# Mutating a minibinder against a Streptomyces CSD domain-containing protein

The target is a CSD domain-containing protein from Streptomyces, possibly just one domain of it: MRNSLRAGRVILFDAAKGVGFISPYGGDEDVPFQAQAIQFVDVLAEGQSVIYAIERADAGVRAVEVRPA

The starting minibinder: HQRLILRPGELQAYLEESREILEEYEELLEEEEEHPESERQEEILAELRSLIDQGEEALENEDIQAYGDAMEEYLESNAEFLRVVEEERRARQ

Predicted structure:
């Protein structure tokens, strides 16, 4: 697996605010993502399995390149 | 049941990225030490490749229904595969 490639399940997506959270498979802390990070679909439903990458920023980590898996 | 509603014009791109990701996992599992689930994981990877091939054939035939059927089945199988693989990798680290 690429160091940046991760898999998990969307546990929340607030389309009005454009933010969501992913629960990583394997039991890590939930990872926030923004709507701008979503690929291939306009919205992600709660429960959707996704593949994503981790981006480290000053405020912490976030998911980017989030796509249906 | 996961629904797959792709943006118009992104069917081919989603297929291509799905194949690239599958190839990444194929390489990952080839490089890892053999473990109890290796044979089963290789069988699931072959199934996923077949579903991606079916999606590709469906696009060549302009059969959007067949594409959707194949890729939704791919989505379901891939989600379970990813969950199992990631959980096992974490347990070994």
């Amino acid at each position: 697996m690429r160091n940046s490639l991760r898999a998990g399940r969307v546990i929340l997506f607030d389309a009005a605010k454009g933010v969501g959270f992913i629960s990583p498979y394997g039991g890590d802390e939930d990872v926030p993502f923004q709507a701008q990070a979503i690929q291939f679909v306009d919205v992600l439903a709660e429960g959707q399995s996704v593949i994503y990458a981790i981006e480290r920023a000053d405020a912490g980590v976030r998911a980017v390149e989030v796509r249906p898996a | 049941h996961q629904r797959l509603i792709l943006r118009p014009g992104e069917l081919q791109a989603y297929l291509e990225e799905s194949r690239e990701i599958l190839e990444e996992y194929e390489e990952l599992l080839e490089e890892e030490e053999e473990h109890p689930e290796s044979e089963r994981q290789e069988e699931i990877l072959a199934e996923l490749r077949s579903l991606i091939d079916q999606g590709e054939e469906a696009l060549e035939n302009e059969d959007i229904q067949a594409y959707g059927d194949a890729m939704e089945e791919y989505l379901e199988s891939n989600a379970e595969f990813l969950r199992v693989v990631e959980e096992e990798r974490r347990a070994r680290q």

Every structure here is predicted, and every binding outcome is inferred from those models rather than measured.

## Round 1: p.Glu24Asp and p.Tyr67Phe

Q: Binder Glu24, in helix 1, lies against target Met1 and Arg2, hydrogen-bonding to the latter's backbone. What if it shortens while binder Tyr67, off the interface in helix 3, loses its hydroxyl?

A: The pair is predicted to be beneficial and becomes the baseline. Asp24 forms a salt bridge with target Arg2, a plausible source of the gain, though Phe67 could contribute without touching the target.

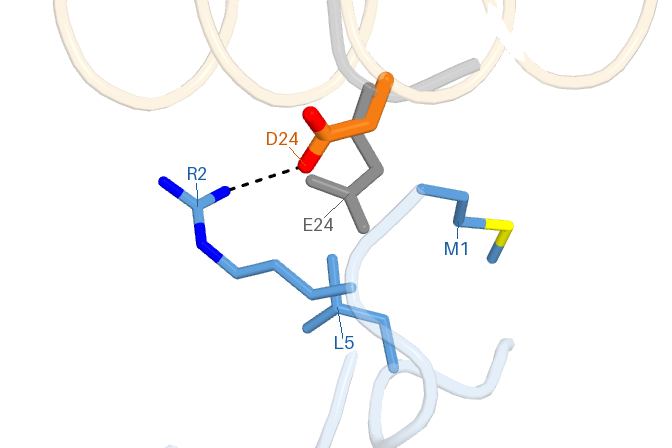
Binder p.Glu24Asp, old side chain gray and new orange, with target Met1, Arg2 and Leu5 in blue. These views use one predicted model apiece and draw its polar contacts as dashes; only those that persist from model to model count as bonds in the text.

## Round 2: p.Tyr14Arg and p.Tyr25Phe

Q: In helix 1, binder Tyr14 contacts target Phe40, Arg67 and Pro68, hydrogen-bonding to the last two, while binder Tyr25 grazes target Ala7. What does replacing both do?

A: The predicted effect is strongly negative. No reliable pose emerges, perhaps because Arg14 removes aromatic packing and brings positive charge toward target Arg67.

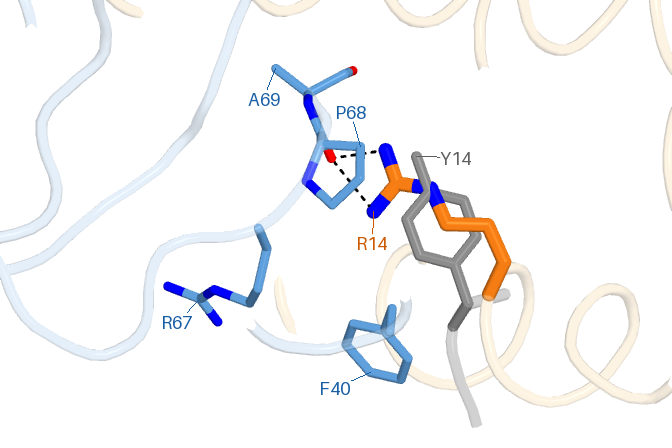
Binder p.Tyr14Arg with target Phe40, Arg67 and Pro68.

## Round 3: p.Glu17Trp, p.Tyr25Leu and p.Glu27Asp

Q: Binder Glu17 touches target Phe40 and salt-bridges to target Arg67, while binder Tyr25 is marginal and Glu27 has no lasting contact. How do these helix 1 mutations fare?

A: They are predicted to be neutral, so the baseline stays. Trp17 covers target Phe40, Ile51 and Arg67, but the salt bridge goes and binder Tyr14 loses Arg67, possibly canceling any gain.

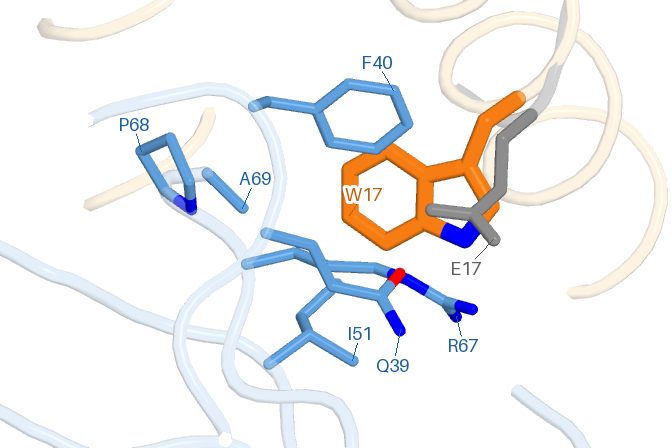
Binder p.Glu17Trp with target Phe40, Ile51 and Arg67.

## Round 4: p.Arg7Ser and p.Arg83Glu

Q: Arg7, in the binder's N-terminal loop, hydrogen-bonds to the target backbone at Phe40 and Val41 and salt-bridges to Asp42. Binder Arg83, in helix 3, rests on target Tyr25. What happens without these arginines?

A: The calculation strongly disfavors the change. Glu83 still meets target Tyr25, but Ser7 holds nothing steadily and binder Leu4 loses target Val41 and Pro68. A released loop is the likely cause.

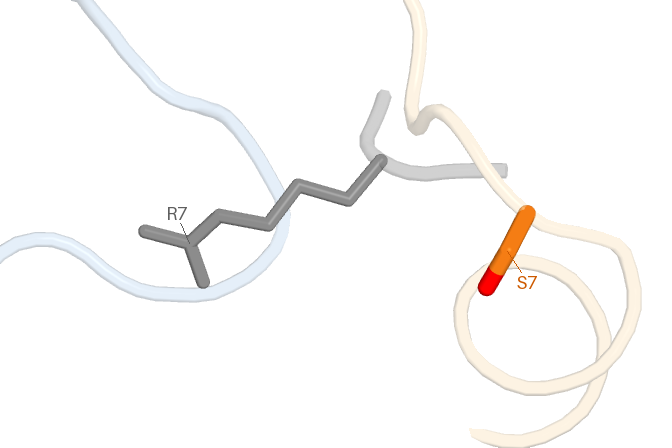
Binder p.Arg7Ser, old binder overlaid on the new pose, with no target residue close enough to draw.

## Round 5: p.Tyr25Ile and p.Leu82Gly

Q: Binder Leu82, in helix 3, nestles against target Ala7, Tyr25 and Ile51. What if its side chain goes and the binder's peripheral Tyr25 becomes isoleucine?

A: This is computed to be highly unfavorable, leaving no dependable pose. Glycine probably sacrifices hydrophobic packing and may loosen the helix.

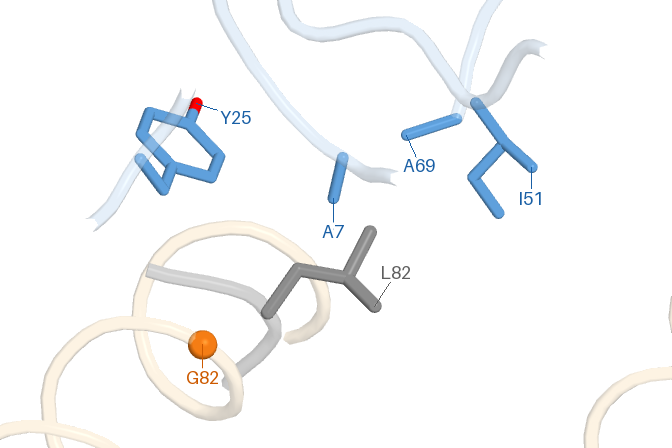
Binder p.Leu82Gly, overlaid on the earlier pose, with target Ala7, Tyr25 and Ile51.

## Round 6: p.Ser18Trp, p.Tyr74Trp and p.Arg83Met

Q: Binder Ser18, in helix 1, hydrogen-bonds to target Arg67. In helix 3, binder Tyr74 skims target Ala69 and binder Arg83 meets target Tyr25. How do two tryptophans and a methionine fare?

A: They are predicted to be severely deleterious, and the binder's placement becomes uncertain. Trp18 may crowd target Arg67, though its effect is not isolated.

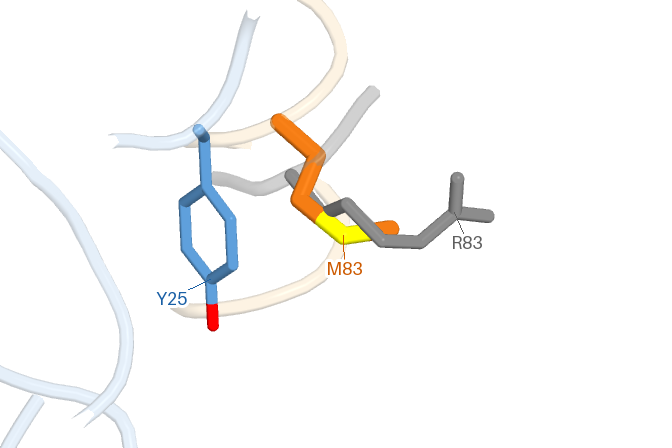
Binder p.Arg83Met with target Tyr25.

## Round 7: p.Asp24Glu and p.Leu82Asn

Q: Binder Asp24 pairs with target Arg2, and binder Leu82 covers target Ala7, Tyr25 and Ile51. What if the first reverts and the second turns polar?

A: The predicted effect is sharply negative, with no convincing pose. Small, polar asparagine probably suits that hydrophobic patch poorly.

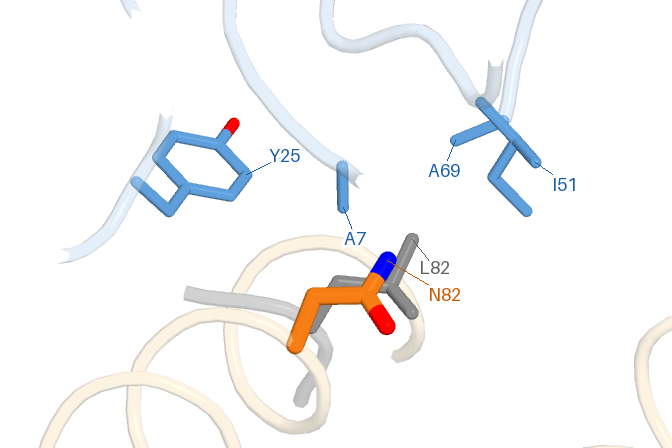
Binder p.Leu82Asn, overlaid on the earlier pose, with target Ala7, Tyr25 and Ile51.

## Round 8: p.Glu17Asp, p.Asp24Glu and p.Asn78Leu

Q: Binder Glu17 and Asp24 pair with target Arg67 and Arg2, respectively, and binder Asn78, in helix 3, hydrogen-bonds to target Ala69's backbone. What does changing all three do?

A: The set is predicted to be harmless, but is not retained. Asp17 keeps its salt bridge, while Glu24 meets target Leu5 and Leu78 meets target Ala69. Packing may offset the lost polar bonds.

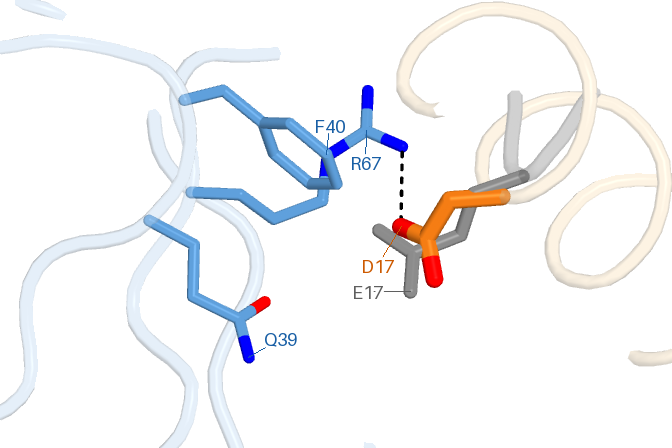
Binder p.Glu17Asp with target Gln39, Phe40 and Arg67.

## Round 9: p.Leu82Met and p.Arg83Met

Q: Binder Leu82 and Arg83 both touch target Tyr25. How do methionines compare?

A: They are computed to be unfavorable. Met83 keeps that contact, but Met82 reaches only target Ala7 and Ile51, suggesting that branched leucine fits better.

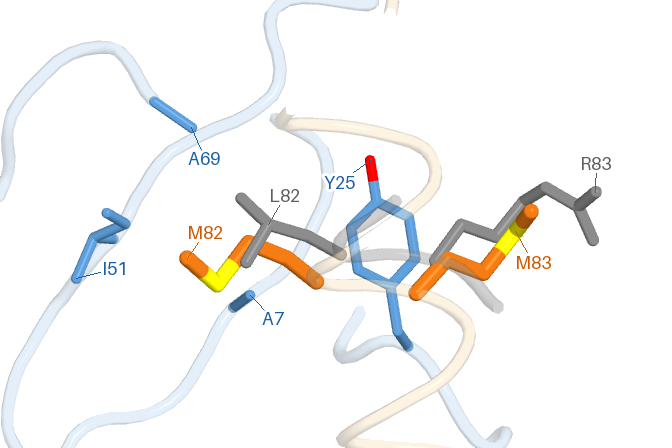
Binder p.Leu82Met and p.Arg83Met with target Ala7, Tyr25 and Ile51.

## Round 10: p.Arg7Met, p.Tyr14Phe and p.Tyr74Phe

Q: Binder Arg7 pairs with target Asp42, binder Tyr14 hydrogen-bonds to target Arg67 and Pro68, and binder Tyr74 brushes target Ala69. What if all three become nonpolar?

A: The calculation heavily disfavors this and finds no trustworthy pose. Losing the salt bridge and Tyr14's hydroxyl together may explain why.

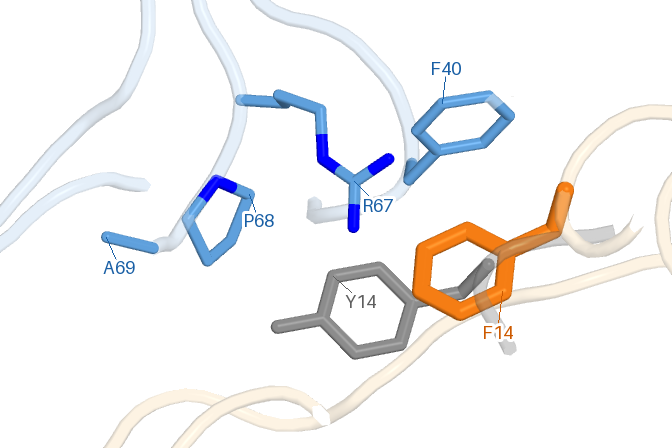
Binder p.Tyr14Phe with target Phe40, Arg67 and Pro68.

## Round 11: p.Ala13Ser, p.Leu75Ser and p.Glu87Gly

Q: Binder Ala13 (helix 1), Leu75 and Glu87 (helix 3) lightly touch target Phe40, Ala69 and Gly26, respectively. What do serines and a glycine do here?

A: They are predicted to be harmful. Their own contacts stay faint, but binder Tyr14 loses its hydrogen bond to target Arg67. The new residues may support the helices less well.

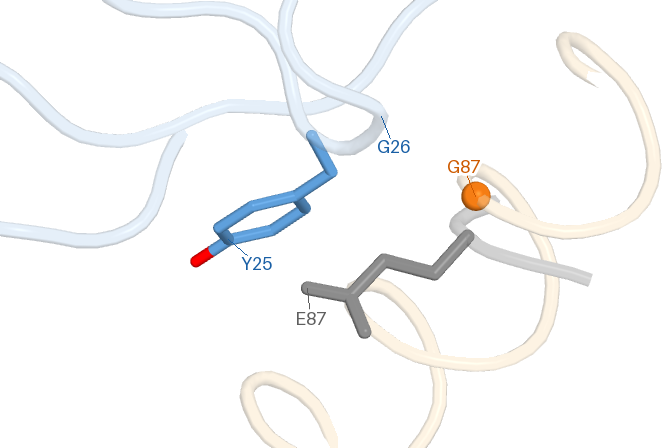
Binder p.Glu87Gly with target Tyr25 and Gly26.

## Round 12: p.Arg7Ser, p.Ala13Glu and p.Arg83Gln

Q: Binder Arg7 grips target Phe40 through Asp42, binder Ala13 grazes Phe40, and binder Arg83 meets target Tyr25. How does this combination fare?

A: It is predicted to be strongly deleterious. Glu13 rests on target Phe40 and Gln83 on target Tyr25, but Ser7 again disengages, pointing to Arg7's loss as the likely cause.

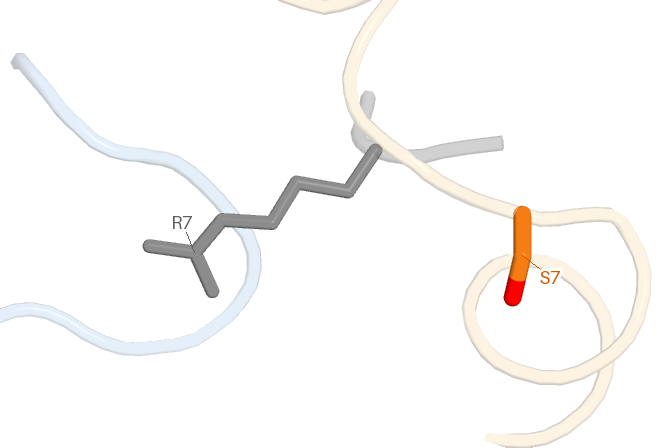
Binder p.Arg7Ser, old binder overlaid on the new pose, with no target residue within drawing range.

## Round 13: p.Gln2Phe, p.Glu17Ser and p.Gly68Thr

Q: Gln2, in the binder's loop, touches target Ala45, binder Glu17 pairs with target Arg67, and binder Gly68, in helix 3, lacks a steady partner. What follows from replacing them?

A: The predicted effect is positive, giving a new baseline. Phe2 spreads over target Ala45, Gly47 and Gln48, Ser17 hydrogen-bonds to target Arg67, and Thr68 stays unengaged. Binder Arg7 and Tyr74 gain hydrogen bonds to the target backbone at Ile38 and Ala69. The new ring may help seat the loop, though the credit cannot be divided.

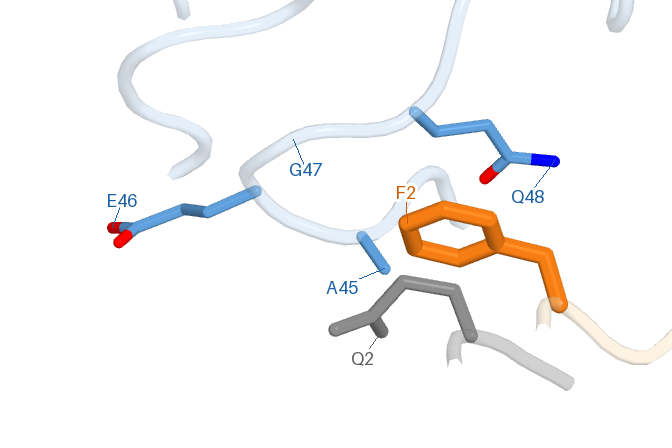
Binder p.Gln2Phe with target Ala45, Gly47 and Gln48.

## Round 14: p.Ile5Asn and p.Asp24Val

Q: Ile5, in the binder's loop, skims target Phe40 and Val41, and binder Asp24 now just brushes target Arg2 and Leu5. What if one turns polar and the other nonpolar?

A: The pair is computed to be very unfavorable, with no reliable pose. Such light contacts do not explain the drop.

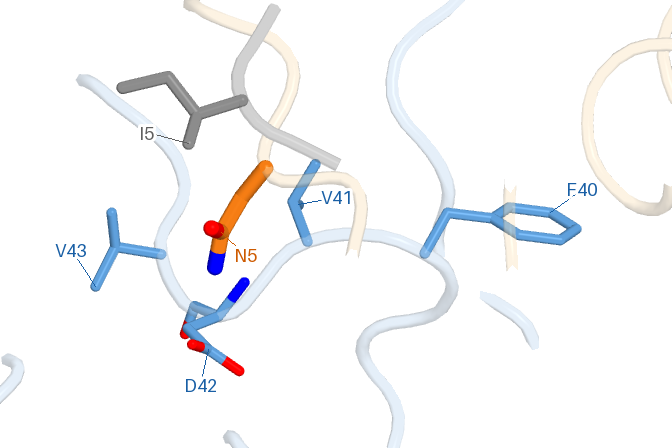
Binder p.Ile5Asn, overlaid on the earlier pose, with target Phe40, Val41 and Asp42.

## Round 15: p.Asn78Arg and p.Leu82Phe

Q: Binder Asn78 hydrogen-bonds to target Ala69, and binder Leu82 covers target Ala7, Tyr25 and Ile51. What do larger side chains do?

A: They are predicted to be very harmful. Arg78 touches Ala69 without the hydrogen bond, Phe82 misses target Tyr25, and binder Tyr14 loses target Arg67. The bulk may push the helices out of position.

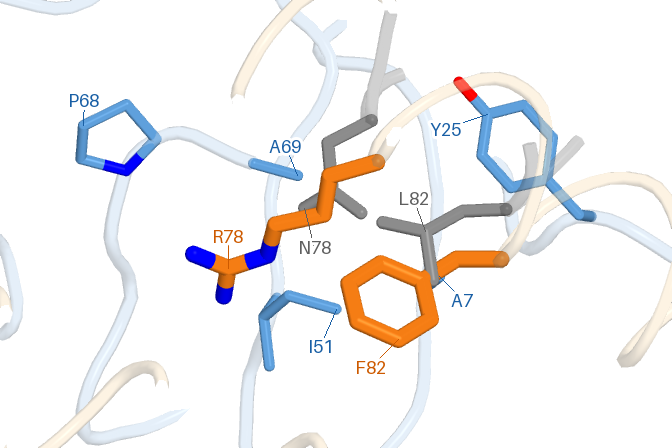
Binder p.Asn78Arg and p.Leu82Phe with target Ala7, Tyr25, Ile51 and Ala69.

## Round 16: p.Asp24Glu, p.His35Glu and p.Leu82His

Q: Binder Asp24 is peripheral, and His35 sits in a binder loop off the interface. What if both become glutamate while histidine takes Leu82's place on the hydrophobic patch?

A: The result is predicted to be neutral, and the baseline stands. His82 keeps target Ala7 and Ile51. So did methionine and phenylalanine, so contacts alone do not explain this tolerance.

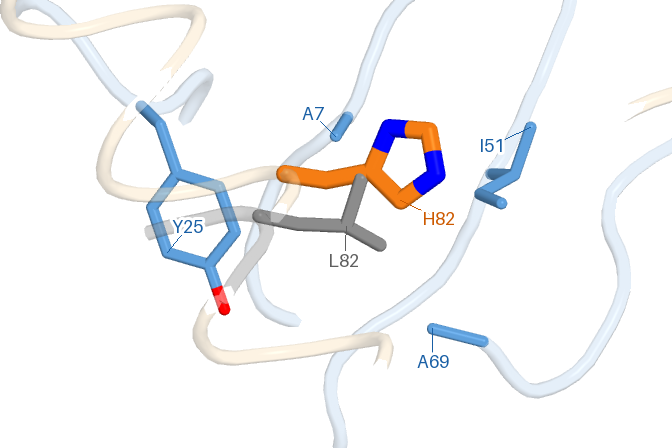
Binder p.Leu82His with target Ala7, Tyr25 and Ile51.

## Round 17: p.Arg7Lys, p.Ala13Ser and p.Leu75Phe

Q: Binder Arg7 pairs with target Asp42 and hydrogen-bonds to the nearby backbone. Binder Ala13 now rests on target Phe40, and binder Leu75 on target Pro68 and Ala69. How do these substitutes compare?

A: The calculation disfavors them. Lys7 keeps the salt bridge but loses hydrogen bonds to target Ile38 and Val41, Ser13 loosens, and Phe75 adds target Gln48. Arginine's multiple hydrogen-bond donors may matter beyond its charge.

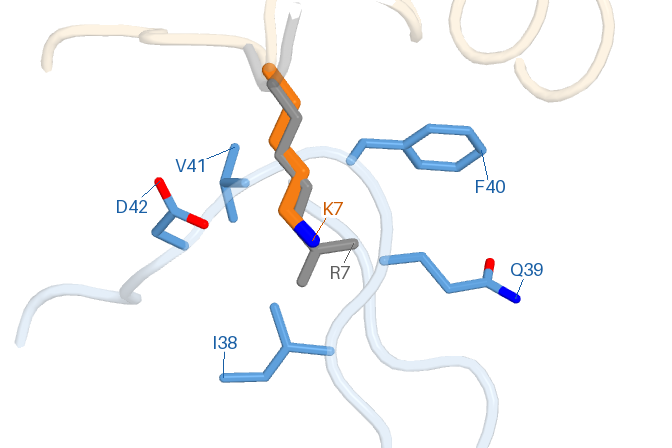
Binder p.Arg7Lys with target Ile38, Phe40, Val41 and Asp42.

## Round 18: p.Asp24Ser and p.Arg83Pro

Q: Binder Asp24 brushes target Arg2 and Leu5, and binder Arg83 leans on target Tyr25. What do serine and proline do in these helices?

A: They are predicted to be harmless, but are not carried forward. Ser24 has no steady partner, and Pro83 still meets target Tyr25. Proline usually disrupts helices, but may cost little this late in helix 3.

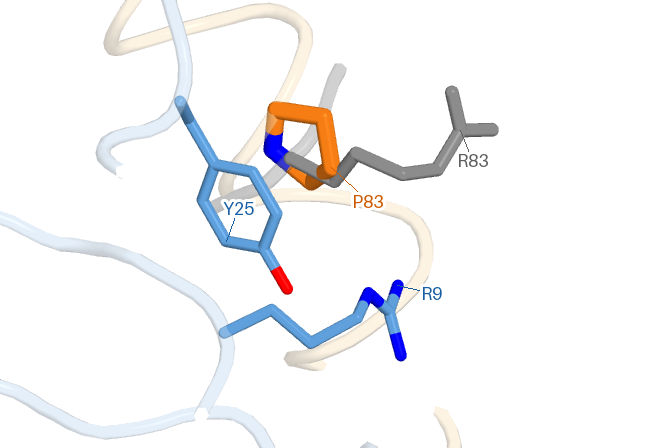
Binder p.Arg83Pro with target Arg9 and Tyr25.

## Round 19: p.Ile5Asn, p.Leu11Lys and p.Ala70Val

Q: Binder Ile5 skims target Phe40 and Val41, while binder Leu11 (helix 1) and Ala70 (helix 3) make no lasting target contact. What does mutating them do?

A: The trio is predicted to be beneficial and joins the baseline. The new side chains add no contacts, but the pose shifts. Binder Tyr14 and Thr68 now hydrogen-bond to target Ala69's backbone, and binder Met71 lies against it. Binder Arg7, Glu10 and Tyr14 lose hydrogen bonds to target Ile38, Phe40 and Arg67, respectively. The benefit seems indirect, and since p.Ile5Asn also appeared in round 14, the accompanying mutations probably matter.

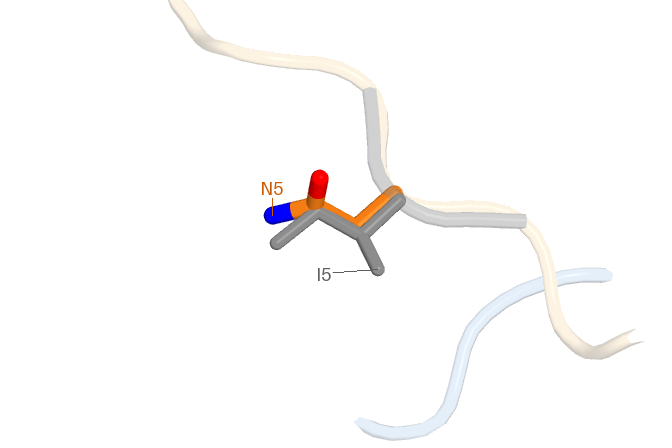
Binder p.Ile5Asn, with no target residue near enough to show.

## The final design

The round 19 design is the best overall and is computed to be far more favorable than the start. It carries the mutations of rounds 1, 13 and 19: HFRLNLRPGEKQAYLESSREILEDYEELLEEEEEHPESERQEEILAELRSLIDQGEEALENEDIQAFTDVMEEYLESNAEFLRVVEEERRARQ

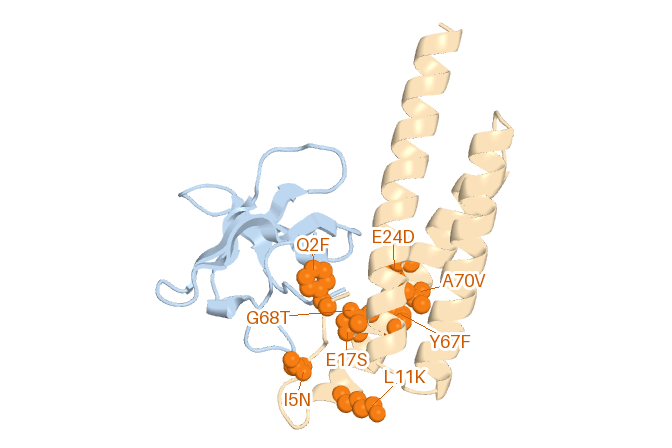
The final complex, target pale blue and binder pale orange, with side chains that differ from the start as orange spheres.

## What this target wants from a binder

The predictions favor a binder that surrounds target Phe40 and offers polar partners to target Asp42 and Arg67. On the binder, that means arginine at 7 for a salt bridge and bonds to the target backbone, tyrosine at 14 for its ring and hydroxyl, and a small hydrogen-bonding residue at 18. Binder Leu6, Ala13 and Ile21 add nonpolar packing, Phe2 and Leu4 extend it along the loop, and position 17 accepts varied side chains.

Helix 3 appears to need a medium-sized side chain against target Ala7 and Tyr25. Binder Leu82 supplies it in the earlier pose, where histidine is also tolerated. In the final pose binder Leu75 takes over, and binder Glu72 and Glu76 form salt bridges with target Arg9.

The calculation disfavors designs that replace binder Arg7 or Tyr14, put tryptophan at 18 or, in the earlier pose, shrink 82 or enlarge 78 and 82 together. Every round combines mutations, so each of these preferences remains an inference.